Interviewer: The target is bacterial holo-[acyl-carrier-protein] synthase: MICGVGIDLVDVERMERLLERWGERAVARLFTPSEIRHCRGKVNRAECFAARFAAKEALAKALGHGWCEHFRWLDVEVVTDRAGKPSFVISGITRELVLQKRVFLSMTHIKSHSAAIVVTEEC

The starting nanobody, numbered sequentially along its chain, is: EVQLVESGGGLVQTGDSLRLSCAASGSDFDFYSEAWFRQAPGKQRELVARVSYDGDIYYADFAKVRFTISRDTAKQTVYLQMSSLRPEDTAVYYCAVRALGRTYWGQGTQVTVSS

Predicted complex (target, then binder):
């Protein structure tokens, strides 16, 4: 049965300012190397990063534990398949929070905002 | 790096109010989220209230009516105003901040509510 739902909305211009102000060090603290490579290849890089930020926040909200030591941002990676369907690859100690669960992710954006929704289901 | 100092705890009577403060020092990142947690003896730490980096506020069910989280950006301080306190609110209250993928915790402040 569904056991959690999280949604988050990120202002793209605010993400753009974060990327400009803090550079590679801030980006490396929030995003995996694979996510960075993916988003740097996009015309609108800030939009891509904003969507992934929203996805990780939405996951934390869906789990209710986004503030515990076992929720590590770099353990959570957003991947997309050839059709553009997003999903999570969750590694490290953060995997303990999603054991026995199915995790569903959807992302979207408009020019001004990127959004993500996460649904968790007990298996 | 972020450092957190909680204050405002103490011993009070049922029905009293308290205002907890959490002063943050360190970086001025735009994507700060702040929260209050509490832990009663023998129980797991639980969320009381949070304010997300975008201003979105959430309260636990027990806190919705009686507690208010607020932020003073100029002082880099987050507050928890607690009203109509009950003995079951007795706990150590912790301030938490998430900045750039890291969570920082204060050392906690004791709130004790007597009958």
């Amino acid at each position: 049965m569904i056991c959690g739902v999280g949604i988050d909305l990120v202002d793209v211009e605010r993400m753009e300012r974060l990327l400009e102000r803090w550079g590679e060090r801030a980006v490396a603290r929030l995003f995996t190397p694979s996510e960075i490579r993916h988003c740097r290849g996009k015309v609108n890089r800030a939009e891509c990063f904003a969507a992934r930020f929203a996805a990780k926040e939405a996951l934390a909200k869906a789990l209710g534990h986004g503030w515990c030591e076992h929720f590590r941002w770099l353990d959570v990676e957003v991947v997309t398949d050839r059709a553009g369907k997003p999903s999570f690859v969750i590694s490290g100690i953060t995997r303990e929070l999603v054991l026995q669960k199915r995790v569903f992710l959807s992302m979207t954006h408009i020019k001004s905002h990127s959004a993500a929704i996460v649904v968790t289901e007990e298996c | 790096e972020v450092q957190l100092v909680e204050s405002g705890g103490g011993l009070v009577q049922t029905g009293d109010s308290l205002r907890l403060s959490c002063a943050a020092s360190g970086s001025d990142f735009d994507f700060y989220s702040e929260a209050w947690f509490r832990q009663a003896p023998g129980k797991q730490r639980e969320l009381v209230a949070r304010v997300s980096y975008d201003g979105d506020i959430y309260y636990a069910d027990f806190a919705k009516v009686r507690f208010t989280i607020s932020r003073d950006t100029a002082k880099q301080t987050v507050y928890l105003q607690m009203s109509s306190l009950r003995p079951e609110d007795t706990a150590v209250y912790y301030c938490a901040v998430r900045a750039l993928g890291r969570t920082y915790w204060g050392q906690g402040t004791q709130v004790t509510v007597s009958s």

Designer: All structures and effects on binding here are computed estimates, untested by experiment.

Interviewer: What does A99F do in CDR3?

Designer: The modelled interface improves. Ala99 only grazes the target's Arg29, whereas Phe99 rests against its Trp22. That aromatic packing probably outweighs contacts lost at the binder's Arg98 and Leu100. This mutant becomes the running best.

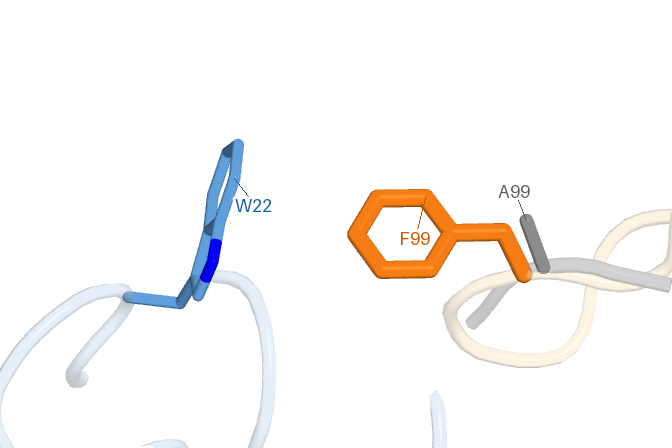
A99F beside Trp22, with the old side chain gray, the new one orange and target residues blue. Dashes in these pictures mark polar contacts in a single prediction; the text counts only contacts that most of the models share.

Interviewer: And D28N, in CDR1?

Designer: The modelled interface holds steady, so Asp28 stays. Asn28 keeps the backbone hydrogen bond to the target's Arg21 but gives up the salt bridge, suggesting that this charge pairing contributes little.

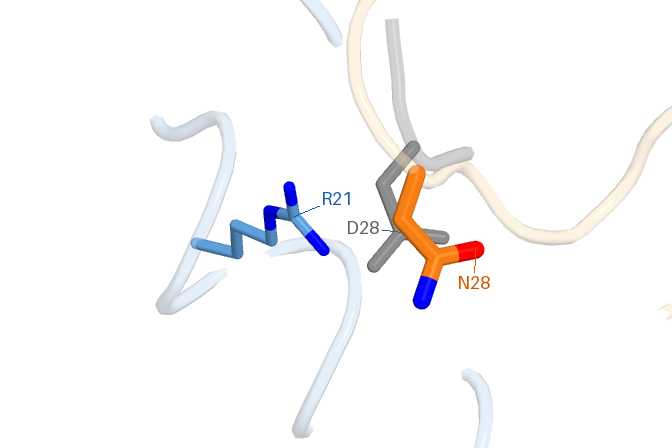
D28N with the target's Arg21.

Interviewer: How does Y53H fare in CDR2?

Designer: It improves the modelled interface and is carried forward. Like tyrosine, histidine hydrogen-bonds to the target's Asp8 and packs against its Asp8, Phe53 and Glu57. Hydrogen bonds to the target's Leu9 and Arg14 disappear, so the contacts alone don't explain the gain. Perhaps the smaller ring fits this polar site more comfortably.

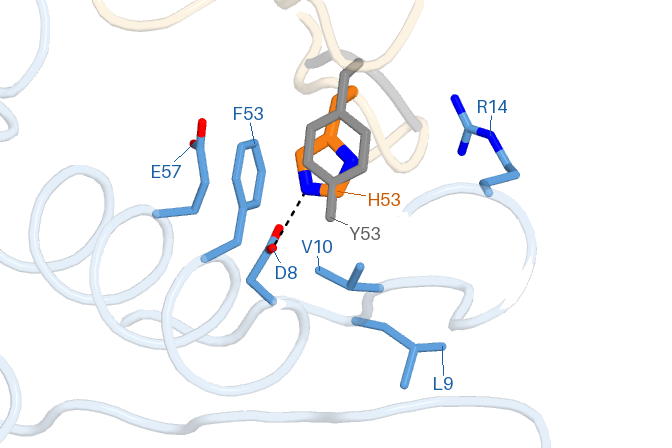
Y53H among the target's Asp8, Leu9, Arg14, Phe53 and Glu57.

Interviewer: What about G101S in CDR3?

Designer: The modelled interface is about the same. Gly101 makes only glancing contact, while serine hydrogen-bonds to the backbone of the target's Arg29 and leans on its Trp73. Added contacts need not bring a net gain, and glycine stays.

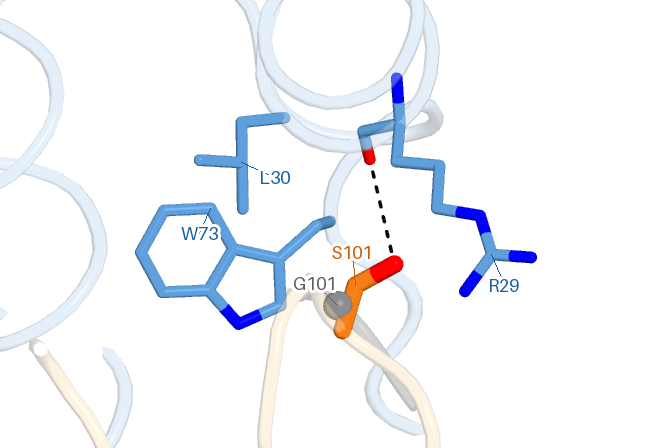
G101S near the target's Arg29, Leu30 and Trp73.

Interviewer: Staying in that loop, R98K?

Designer: It makes no real difference to the modelled interface and isn't kept. Lysine, also long and positive, reproduces arginine's hydrogen bond to the backbone of the target's Gly66 and its packing on Trp67.

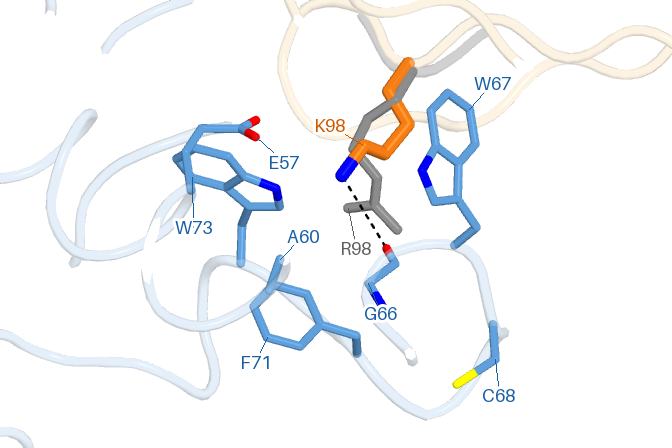
R98K beside the target's Gly66 and Trp67.

Interviewer: And removing the side chain, with R98G?

Designer: Again the modelled interface holds level. The hydrogen bond goes and glycine hardly reaches the target's Trp67, while the binder's Asp56 comes to rest on the target's Lys61. Arg98 stays, though its side chain looks dispensable.

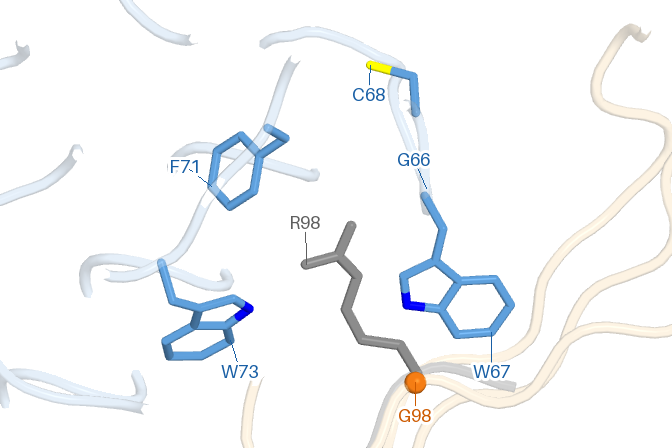
R98G with the target's Gly66 and Trp67.

Interviewer: What does a large ring do there, in R98W?

Designer: It leaves the modelled interface much as it was. Tryptophan trades the hydrogen bond for packing on the target's Leu30, Phe53, Trp67 and Trp73. The binder's Ser52 gains a hydrogen bond to the target's Glu57, but framework Phe37 loses touch with Trp67. These shifts may cancel, and the change is dropped.

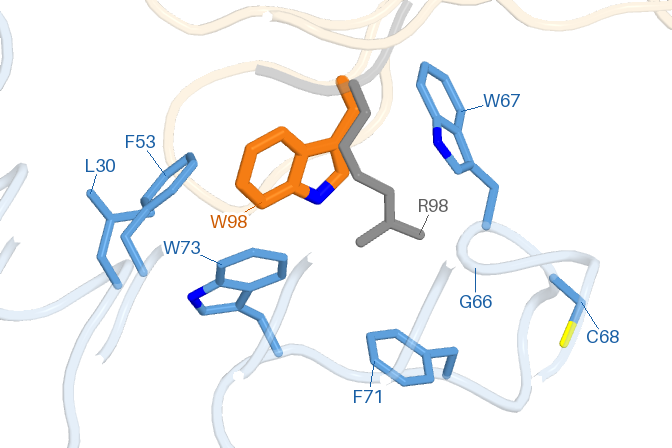
R98W among the target's Leu30, Phe53, Trp67 and Trp73.

Interviewer: Back in CDR1, D30N?

Designer: The modelled interface is essentially unchanged. In the running best, Asp30 forms a salt bridge with the target's Arg14. Asparagine substitutes a hydrogen bond and packing, which apparently serve as well. Asp30 remains.

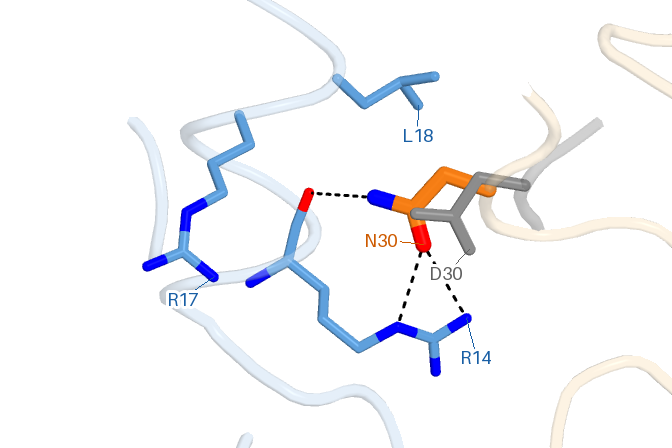
D30N near the target's Arg14, Arg17 and Leu18.

Interviewer: And its neighbour, with F31E?

Designer: The modelled interface comes out about even. Phe31 lies against the target's Val10, Arg14, Met15, Leu18 and Phe53, a largely hydrophobic patch. Glutamate retains only Arg14, forming a salt bridge as the binder's Asp30 loses its own. New contacts elsewhere, including the binder's Phe99 on the target's Leu18, may compensate. The change isn't kept.

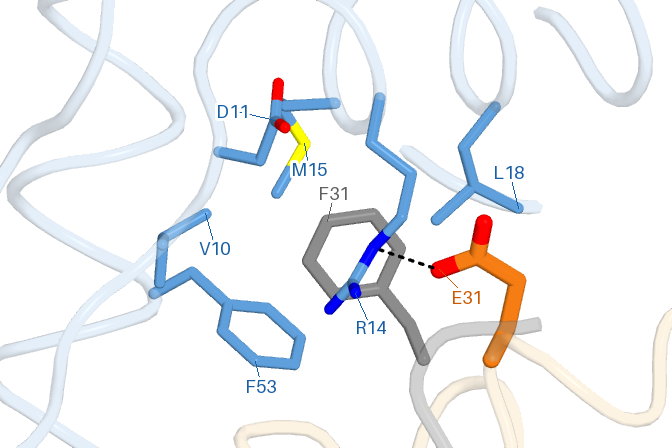
F31E with the target's Val10, Arg14, Met15, Leu18 and Phe53.

Interviewer: What happens with R98V?

Designer: The modelled interface neither improves nor deteriorates. Valine lacks the hydrogen bond to the target's Gly66 but packs on its Trp67 and Cys68. Arg98 remains, at a position that seems indifferent to both size and charge.

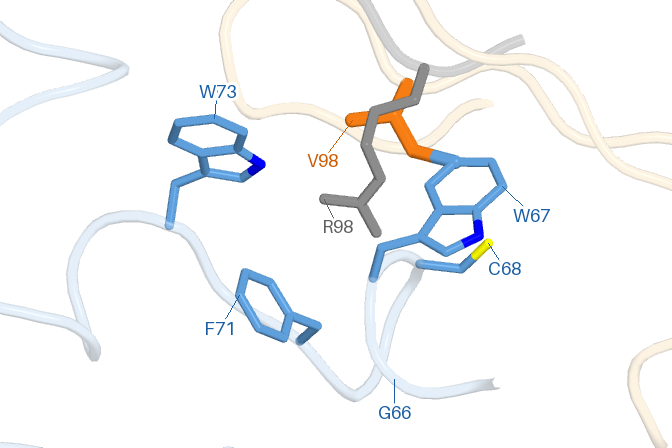
R98V beside the target's Gly66, Trp67 and Cys68.

Interviewer: And F31L?

Designer: Here the modelled interface improves, giving a new running best. Leucine touches the same target residues as phenylalanine. Around it, the binder's Asp28, Leu47 and Phe99 gain packing on the target's Arg21, His65 and Leu18, respectively, while Leu100 leaves the target's Ala26. A smaller hydrophobic side chain plausibly covers the patch while letting its neighbours settle.

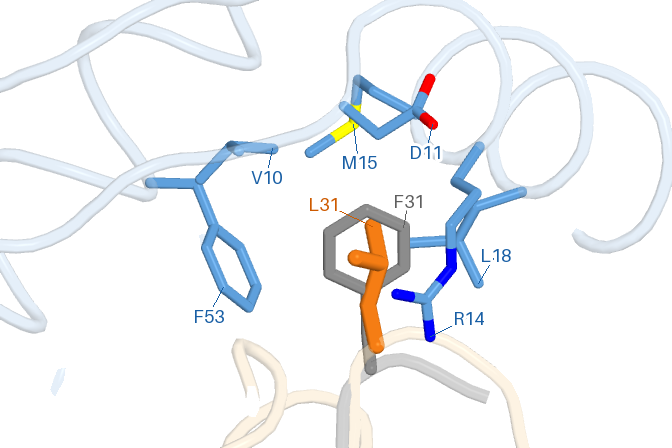
F31L against the target's Val10, Arg14, Met15, Leu18 and Phe53.

Interviewer: In CDR2, what follows from D56L?

Designer: The modelled interface deteriorates, so Asp56 stays. Its salt bridge with the target's Lys61 becomes mere packing, and the binder's Leu47 and Arg50 lose their hold around the target's His65 and Trp67. An acid seems better suited to facing that lysine.

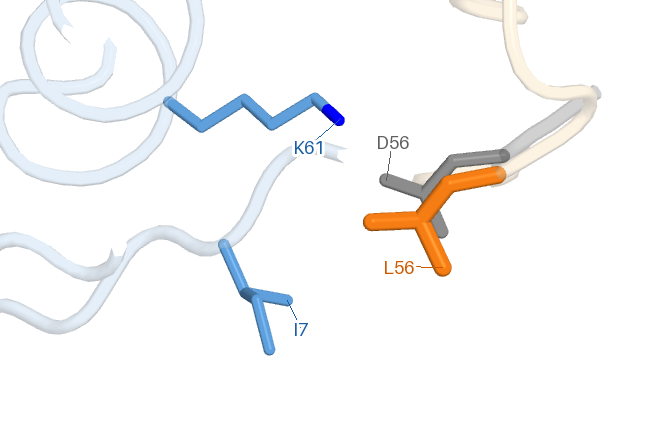
D56L near the target's Ile7 and Lys61.

Interviewer: What about reversing a charge, with D54R?

Designer: That makes the modelled interface deteriorate, and it is discarded. Asp54 sits close to the target's like-charged Asp8 but also bridges to its Lys61. Arginine just packs on the target's Leu9, and the binder's Asp56 now lies near Asp8. Losing the bridge, along with some packing elsewhere, probably costs more than any repulsion relieved.

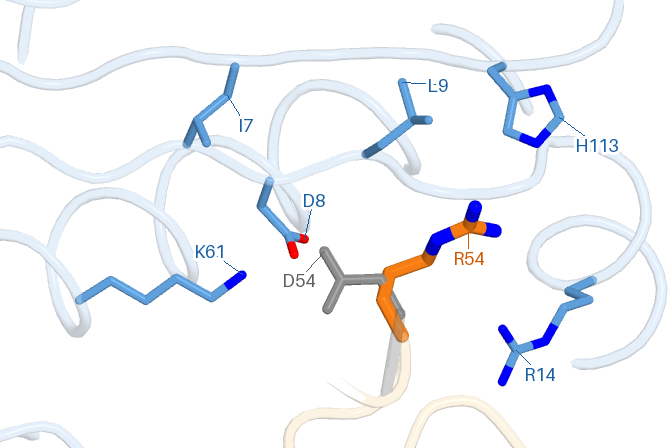
D54R with the target's Asp8, Leu9 and Lys61.

Interviewer: How does D28S compare?

Designer: There is no appreciable shift in the modelled interface. Serine replaces the packing and salt bridge on the target's Arg21 with a backbone hydrogen bond. As with asparagine, the charge appears optional, though Asp28 stays.

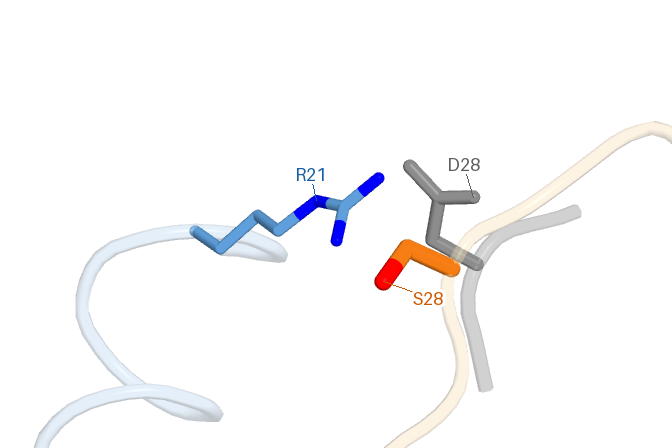
D28S beside the target's Arg21.

Interviewer: Over in CDR3, L100Y?

Designer: The modelled interface deteriorates, and leucine stays. Leu100 nestles against the target's Leu18, Trp22 and Leu30. Tyrosine loses Leu30, reaching Ala26 and Arg29 instead and hydrogen-bonding to the Ala26 backbone. The binder's Arg50 and Tyr58 lose their contacts around the target's His65 and Trp67, so the ring may disturb how the nanobody sits.

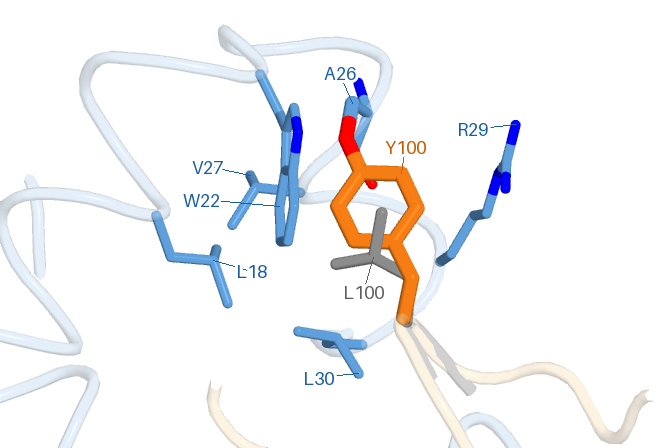
L100Y among the target's Leu18, Trp22, Ala26, Arg29 and Leu30.

Interviewer: And S33T in CDR1?

Designer: The modelled interface is comparable. Serine and threonine both pack on the target's Trp67, and although nearby contacts rearrange, the extra methyl offers no evident advantage. Ser33 remains.

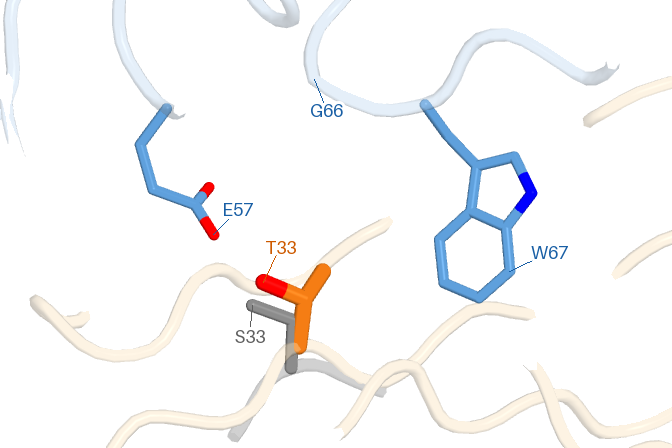
S33T with the target's Glu57, Gly66 and Trp67.

Interviewer: What does L100W do?

Designer: The modelled interface deteriorates sharply, so it is dropped. Tryptophan keeps leucine's partners and adds the target's Ala26. Yet the binder's Arg50 again loses the target's His65 and Trp67, and Asp28 stops packing on the target's Arg21. Together with tyrosine, this suggests that bulk here costs contacts elsewhere.

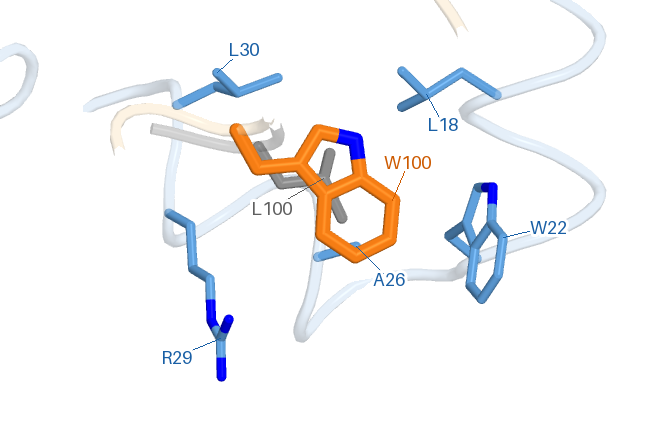
L100W against the target's Leu18, Trp22, Ala26 and Leu30.

Interviewer: And L31N?

Designer: With this mutant the modelled interface deteriorates, and Leu31 stays. Asparagine hydrogen-bonds to the target's Arg14 and touches its Leu18, but abandons Val10, Met15 and Phe53. It probably covers too little of the hydrophobic patch and, unlike glutamate, offers no salt bridge in return.

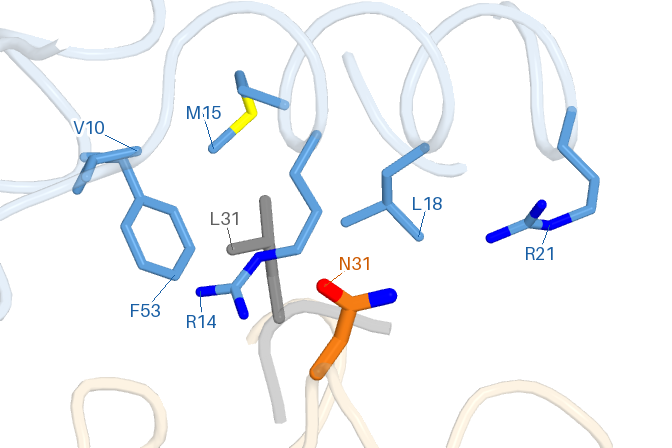
L31N with the target's Val10, Arg14, Met15, Leu18 and Phe53.

Interviewer: Which design is best overall?

Designer: F31L+Y53H+A99F, whose modelled interface is confidently predicted and improves greatly on the start: EVQLVESGGGLVQTGDSLRLSCAASGSDFDLYSEAWFRQAPGKQRELVARVSHDGDIYYADFAKVRFTISRDTAKQTVYLQMSSLRPEDTAVYYCAVRFLGRTYWGQGTQVTVSS

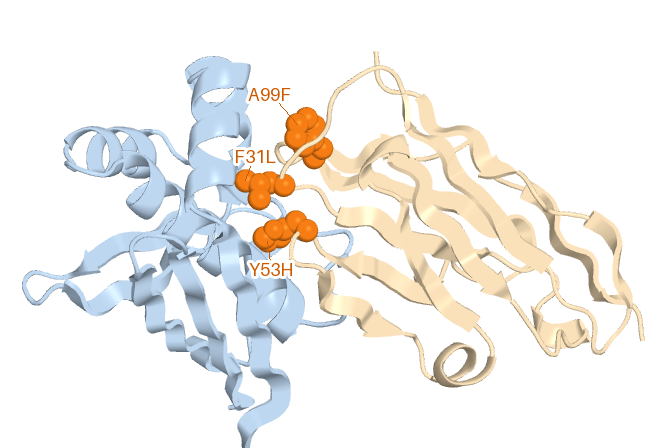
The final complex, with the target pale blue, the binder pale orange and the side chains of F31L+Y53H+A99F as orange spheres.

Interviewer: What does this target want from a binder?

Designer: The predictions favor well-sized hydrophobic side chains against its helices: leucine at binder position 31 for the patch around Val10, Met15 and Leu18, phenylalanine at 99 against Trp22, and leucine at 100 reaching Leu30. In CDR2, they favor histidine at 53 beside the target's Asp8 and Glu57, and acids at 54 and 56 facing its Lys61.

The target's Trp67 is surrounded by the binder's Ser33, Ala35, Phe37, Arg50, Ala96 and Arg98. Of these, position 98 tolerates very different side chains, and in CDR1 the charges at 28 and 30 each look optional. The models argue against bulky aromatics at 100, asparagine at 31, and giving up either salt bridge to Lys61.